Designing a minibinder against a deazaflavin-dependent oxidoreductase

The target was a nitroreductase family deazaflavin-dependent oxidoreductase from Mycobacteriaceae.

Target sequence: MSESNTVPPWVNKMVRGVLRSPLHPVLSSNIALFTFTGRKSGKEYNVAATYVRDGDVLTVFTDRAWAKNLRDGRAVTALVRGKRLDGTAELTTGPQIAGPLAELLHKVPRDAKYHNVRRNADGSFNQSDIDRAAAGESMVTIRLS

Starting binder sequence: MSEYEERMRRSVQDPEFRRALQALVDFINEVAAEKGKPPLPKPFDAEKTPVDEAVAVLDQAIGAMIELITDAAGAD

Here is the predicted structure of the unmutated complex.
């Protein structure tokens, strides 16, 4: 029926190892594994990404093309802190995502380098860099069912 | 310092965490080698690496893990 939809064995081994170890509280709180179907190929894809959660909504930012599969209410499964959660995805682009991106960076400051966001002399994140990152990225919101 | 950063620094001081981090680093390097990619730039020794360097190792391991997983899934 579907194309090969299994996560490669080494990914499962890594995820299981992390979840069984003291790494879990640090890594799982802001990194999740997302599973979804490619819009053209019909193949199942797995990606890891930084997320923030607010109630029943997960938010992810990326400039990667796989985000195009996470829109228009399309189904996605997320492995969040060891739990498999199902949801539907919407994609938002445009300057308005700069605020939410800044909020993510405040919660997960290590991600600033992945968005090429520098710190100012006073330690705050550079707003011009945030605006540039937002212009080149997509915000994926996943409403959990 | 954020709660996130404080948690990372506290965690890398714990010997059990450091052993788990060593296992993760070794696994990442093994997978990278199989894919023809270089090992992580910052080495790690669970017994000897100072706290500040261990935080940097943890940070690079997180990034490498994300990239390797996405590459494995993402023949986009």
């Amino acid at each position: 029926m579907s194309e090969s939809n299994t996560v490669p064995p080494w990914v499962n081994k890594m995820v299981r190892g992390v979840l069984r170890s003291p790494l879990h509280p640090v890594l799982s709180s802001n990194i999740a594994l997302f599973t979804f179907t490619g819009r053209k190929s019909g193949k199942e894809y797995n990606v890891a990404a930084t997320y923030v959660r607010d109630g029943d909504v997960l938010t992810v930012f990326t400039d990667r093309a796989w985000a195009k599969n996470l829109r228009d209410g399309r189904a996605v499964t997320a492995l969040v802190r060891g739990k498999r959660l199902d949801g539907t995805a919407e994609l938002t682009t445009g300057p308005q995502i700069a605020g939410p991106l800044a909020e993510l960076l405040h919660k997960v400051p290590r991600d600033a380098k992945y968005h090429n966001v520098r710190r100012n002399a006073d330690g705050s994140f550079n707003q011009s860099d945030i605006d540039r990152a937002a212009a080149g990225e997509s915000m994926v919101t996943i409403r959990l069912s | 310092m954020s709660e996130y950063e404080e948690r990372m620094r506290r965690s890398v001081q714990d010997p059990e965490f450091r052993r788990a981090l060593q296992a993760l680093v070794d696994f990442i390097n093994e997978v990278a080698a199989e894919k023809g990619k270089p090992p992580l730039p910052k080495p790690f020794d669970a017994e000897k690496t100072p706290v500040d360097e261990a935080v940097a190792v943890l940070d690079q391991a997180i990034g490498a893990m994300i990239e390797l997983i996405t590459d494995a899934a993402g023949a986009d």

All structures and changes in binding described here were computed, not measured.

With E5->R + D59->K in place, the binder was predicted to fall far short of the starting design, the initial template. Binder E5 had formed a salt bridge with target R119, and binder D59 had paired with target R110 and K113. The mutant could not be placed reliably on the target. Both replacements probably turned attraction into repulsion, though their separate costs were unknown.

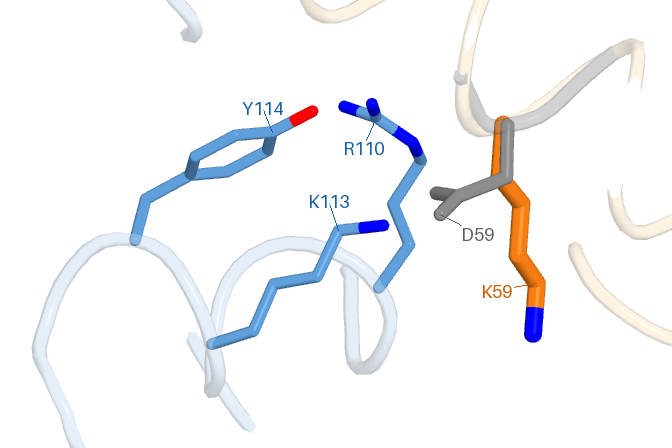
D59->K, overlaid on the template's pose near target R110, K113 and Y114, with the old side chain gray, the new one orange and target residues blue. The close-ups each come from a single predicted structure, whose polar contacts are dashed; the description keeps to bonds found in a majority of the models.

According to the model, F27->D likely had little effect on binding. The phenylalanine in the binder's second helix had rested against target W10, K13 and M14, whereas aspartate only grazed K13 and M14. Elsewhere, binder D71 gained a salt bridge to target R64. The aromatic ring thus appeared dispensable, and the template was retained.

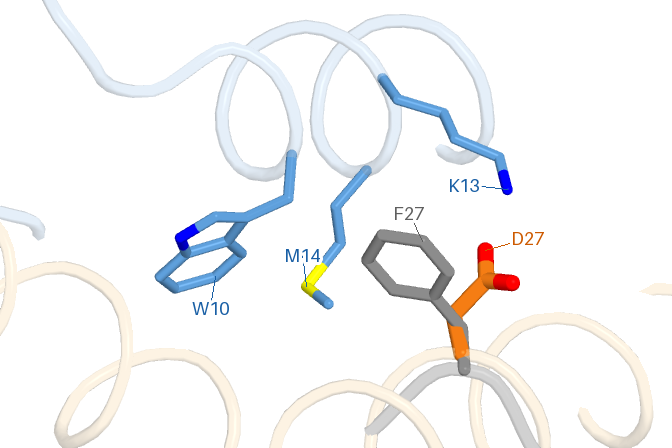
F27->D beside target W10, K13 and M14.

The predicted outcome of F17->Y + A75->V for engagement of the target was a loss. Tyrosine kept the second helix against target P22, L23 and V26, and valine, in the binder's tail, reached target Y45 and W66. Binder A72, however, lost contact with target W10. The added hydroxyl may have suited its nonpolar surroundings poorly, but neither replacement was tested alone.

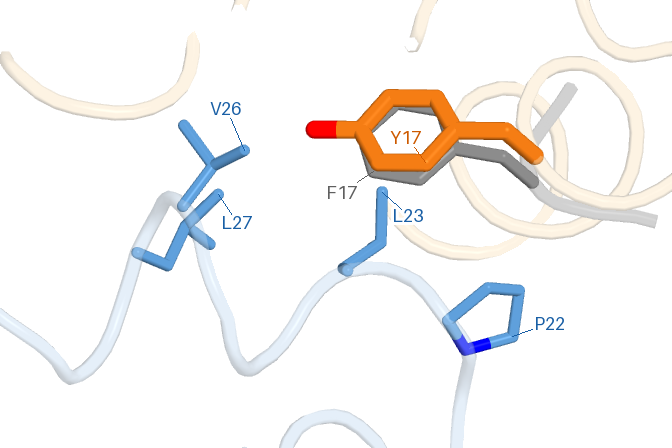
F17->Y beside target P22, L23, V26 and L27.

The I66->Y mutant was predicted to underperform the template. Isoleucine in the binder's third helix had sat against target I31 and A48. Tyrosine preserved these contacts, reached target A49 and Y114, and hydrogen-bonded to target T50, while binder A72 again lost target W10. The larger ring may have disturbed the seating of the helix, outweighing its new interactions.

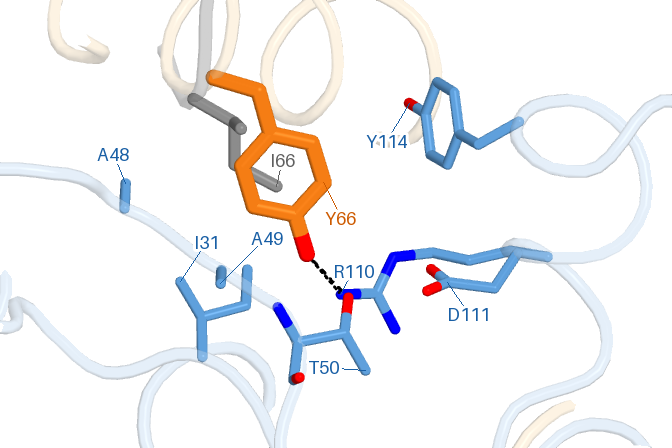
I66->Y among target I31, A48, A49, T50, R110, D111 and Y114.

The model indicated that Y4->N + F17->L + K35->S likely diminished binding greatly. Y4, in the binder's first helix, had lain against target V108, P109 and R110, but asparagine merely brushed target K107. Leucine at binder position 17 held target P22 and L23 but not V26, and serine gave up the lysine's contact with target W10. Shrinking these side chains together probably removed too much packing.

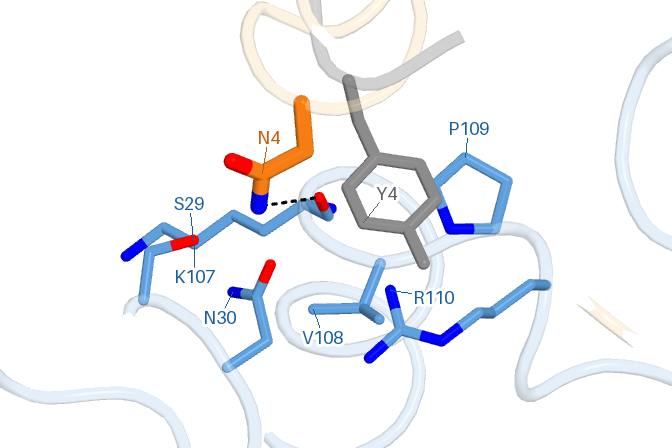
Y4->N near target S29, N30 and K107 through R110.

For F17->M, the computed outcome was a loss. Methionine met the same target residues as phenylalanine, P22, L23 and V26. Farther away, binder Y4 lost target V108 and binder E5 lost target P109 and R119, although binder Y4, T70 and D71 gained polar contacts. A rigid, nonpolar ring may have positioned the binder better than a flexible chain.

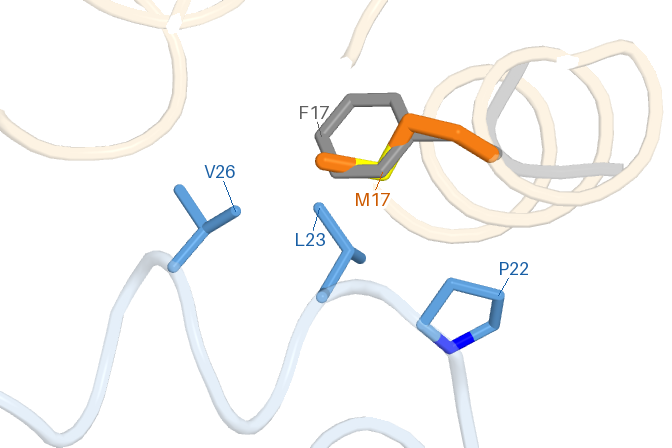
F17->M against target P22, L23 and V26.

With L58->Y in place, the binder was expected to perform far below the template. This third-helix leucine had made only glancing contact with target V26 and L27, yet the mutant yielded no trustworthy binding arrangement. The leucine's sparse contacts did not explain the loss; perhaps a bulky polar ring crowded the interface or the binder's own core.

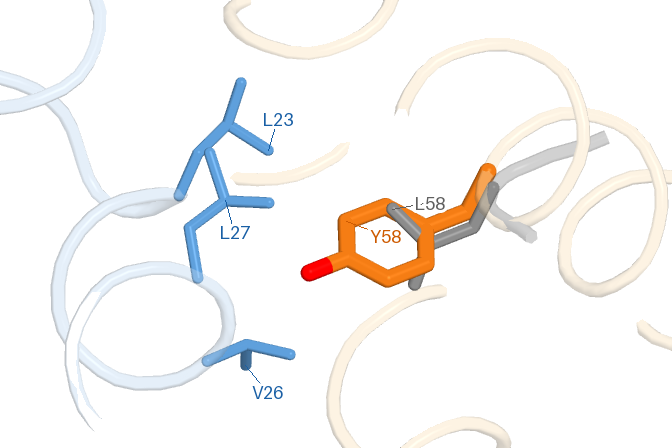
L58->Y near target L23, V26 and L27.

By the model's account, I69->L + D71->R + A73->L likely weakened binding. In the third helix, leucine 69 kept target V11, M14 and A48 but lost W10. Arginine 71 found no stable partner where aspartate had been close to target R64, and leucine 73 traded target Y45 for V7. Binder D59 also lost its salt bridge to target R110. Poorer packing and charge repulsion were both plausible causes.

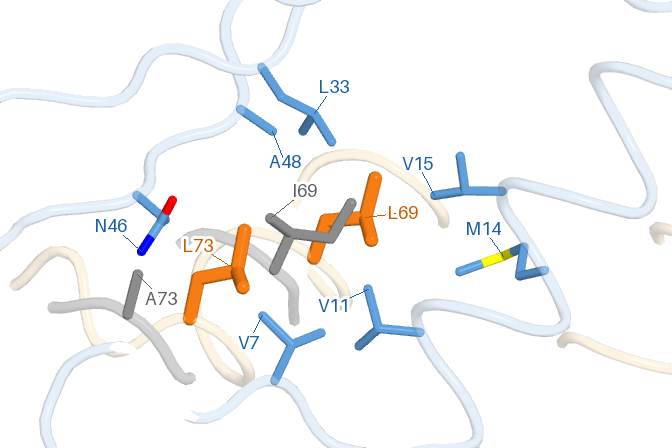
I69->L + A73->L near target V7, V11, M14, V15, L33, N46 and A48.

The predicted result of F27->Q was an improvement, and this mutant became the template. Glutamine retained target M14 while releasing W10 and K13. Binder Y4 gained a hydrogen bond to target R110, binder T70 one to the backbone of target A48, and binder D71 a salt bridge to target R64. Those gains had also accompanied F17->M, so they could not be the whole explanation. Glutamine possibly relieved crowding by the ring while preserving packing that the shorter aspartate had lost.

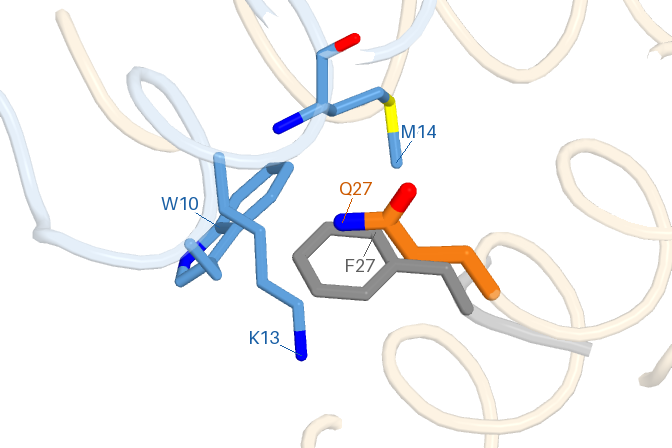
F27->Q beside target W10, K13 and M14.

With T70->E in place, the binder roughly matched the template in predicted binding. Threonine in the third helix had hydrogen-bonded to the backbone of target A48. Glutamate instead formed hydrogen bonds with target T62 and W66 and a salt bridge with target R64. One set of polar interactions apparently substituted for another, and threonine was kept.

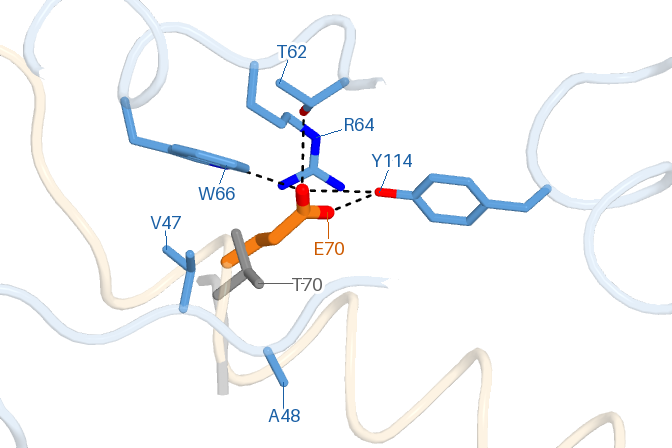
T70->E among target V47, A48, T62, R64, W66 and Y114.

The model suggested that A20->V likely reduced binding. Alanine in the second helix had rested on target L23. Valine also reached target S21 and P22, but binder M8 lost target V26. The branched side chain may have wedged the surfaces apart, and valine also favors helices less than alanine does.

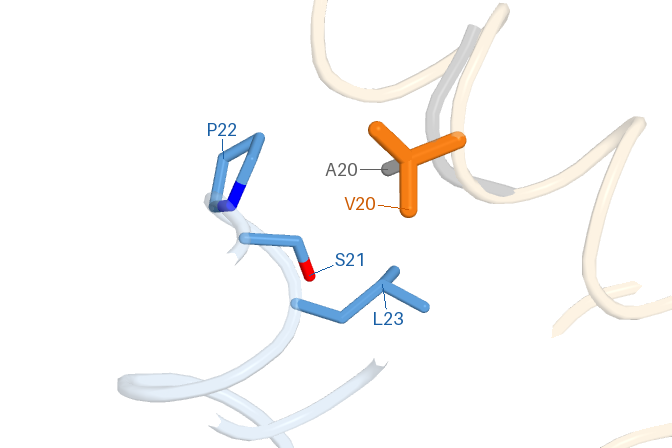
A20->V against target S21, P22 and L23.

The computed effect of A20->W on target engagement was a large loss. Where alanine had fitted against target L23, tryptophan left the model without a credible complex. Together with the valine result, this implied a close approach with room for only a small side chain.

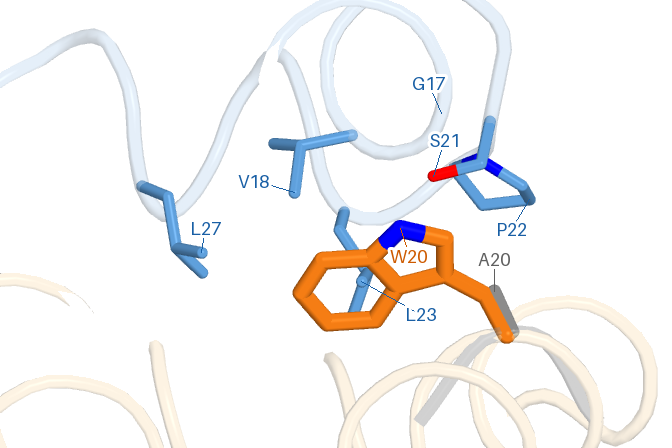
A20->W, overlaid on the template's pose near target G17, V18, S21, P22, L23 and L27.

Carrying G63->L + A73->Q, the binder was predicted to outperform the template, and both third-helix replacements were adopted. Glycine had scarcely reached target Y114, whereas leucine lay against target R110. Glutamine kept alanine's contact with target N46 and added a hydrogen bond to its backbone, although binder D59 lost its salt bridge to target K113. Leucine could have steadied the helix and covered the nonpolar stem of the arginine, but this mutant did not separate the contributions.

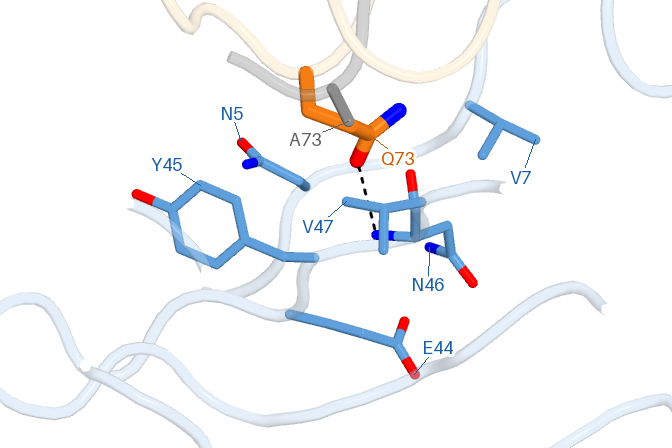
A73->Q near target N5, V7 and E44 through V47.

In the model's estimate, L24->V + K35->I likely impaired binding. Leucine in the second helix had spanned target M14 and L23, but the shorter valine reached only L23. Isoleucine lost the lysine's already marginal contact with target W10, and binder T70 lost target V47. The reduced reach at binder position 24 was a plausible but unisolated cause.

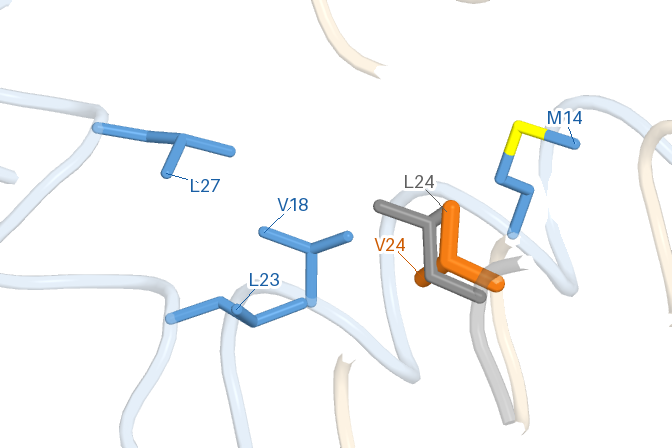
L24->V near target M14, V18, L23 and L27.

The expected outcome of I62->L + M65->Q was a steep loss. Both third-helix positions kept their target partners: L27, I31 and R110 for position 62, and M14 for position 65. Binder Y4, however, lost target V108 and P109, and binder M8 lost target V26. Altered branching, or a polar amide in a nonpolar patch, may have shifted the binder enough to loosen its first helix.

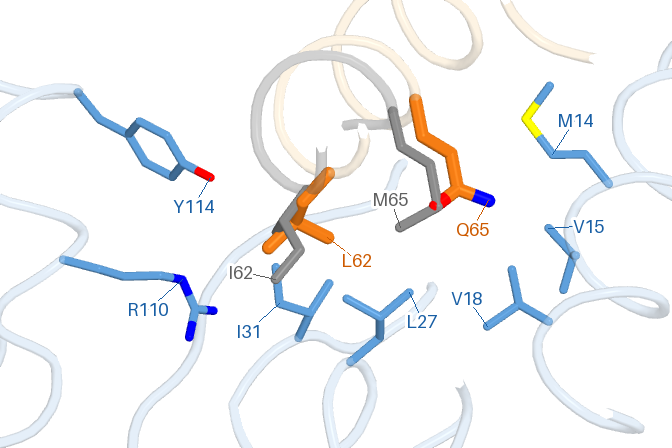
I62->L + M65->Q near target M14, V15, V18, L27, I31, R110 and Y114.

With M8->I + Q73->S in place, the binder was predicted to perform about as well as the template, which was retained. Isoleucine in the first helix loosened methionine's contact with target V26, and serine lost the hydrogen bond to target N46. Meanwhile, binder D76 gained hydrogen bonds to the backbone of target A65 and W66. The lost contacts were apparently minor or compensated by the tail.

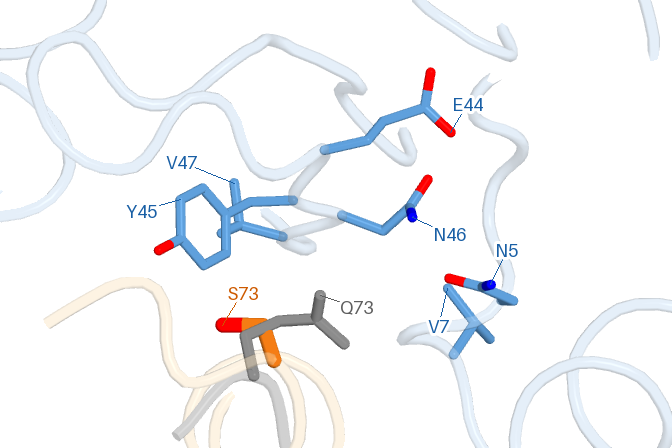
Q73->S near target N5, V7 and E44 through V47.

From the calculations, I62->W + L63->H + I69->F likely lowered binding sharply. Along the third helix, tryptophan added target T50 and V108, histidine moved from target R110 to K113 and Y114, and phenylalanine exchanged target L33 for M14 and V15. Yet binder Y4 lost target V108 and P109, and binder E5 lost its salt bridge to target R119. The combined bulk probably displaced the first helix.

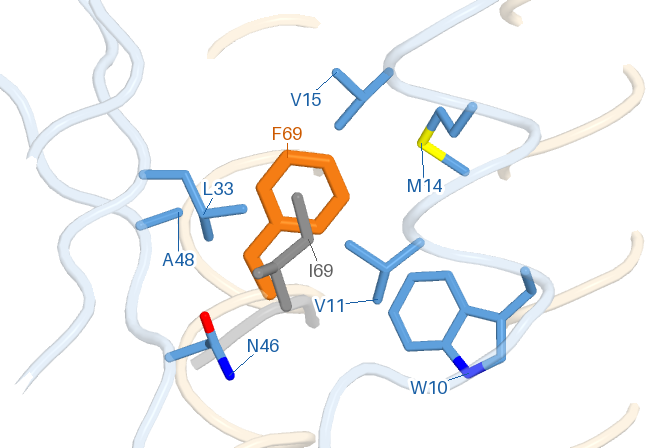
I69->F among target W10, V11, M14, V15, L33, N46 and A48.

The predicted outcome of L21->V + V31->I + Q73->A was an improvement, and the mutant became the template. In the second helix, valine 21 only skirted target L23, as leucine had, and isoleucine 31 kept the contact with target W10. Alanine 73 surrendered the hydrogen bond to target N46. Binder R7, E16 and D76 gained packing against target V26, P22 and A65, respectively. A subtle reseating may have helped, but no single replacement could be credited.

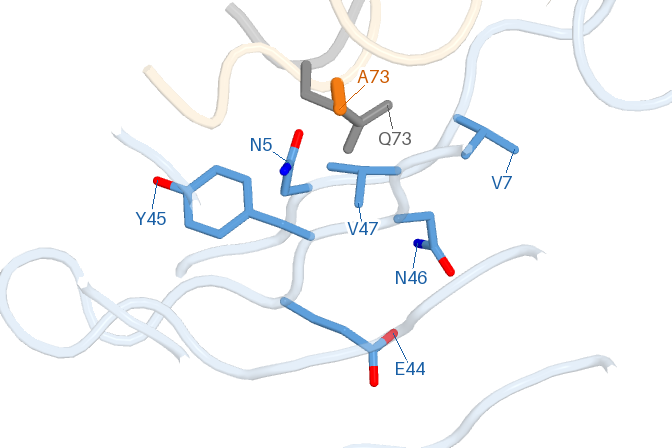
Q73->A near target N5, V7 and E44 through V47.

This mutant was the best design overall, with a confidently modelled interface and far better predicted binding than the starting design. It carried L21->V + F27->Q + V31->I + G63->L, with position 73 back at its original alanine.

Final binder sequence: MSEYEERMRRSVQDPEFRRAVQALVDQINEIAAEKGKPPLPKPFDAEKTPVDEAVAVLDQAILAMIELITDAAGAD

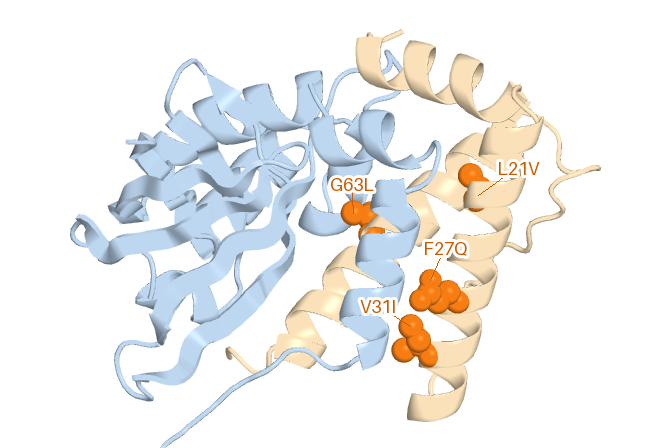
The final complex, with the target pale blue, the binder pale orange and side chains that differ from the start as orange spheres.

Overall, the predictions favored a closely fitted, largely nonpolar interface with complementary charges. On the binder's second helix, they favored phenylalanine at 17 against target P22, L23 and V26, a small alanine at 20 against target L23, and neutral, polar glutamine at 27 beside target M14. The best design also set binder L24 against target M14 and L23, and binder I31 against target W10. On the third helix, medium-sized nonpolar residues at 62, 63, 65, 66 and 69 covered target V11, M14, L27, I31, A48, R110 and Y114, although only 66 was tested alone. Binder Y4 lay across target V108 to R110, and acidic binder residues 5, 59 and 71 faced target R119, R110 and R64. Binder positions 70 and 73 appeared more tolerant.

The predictions argued against positive charges opposite the target's arginines, extra bulk at binder positions 20, 58 and 66, and changes that loosened the first helix. Added contacts were a poor guide by themselves, since several larger side chains touched more of the target while predicted binding fell.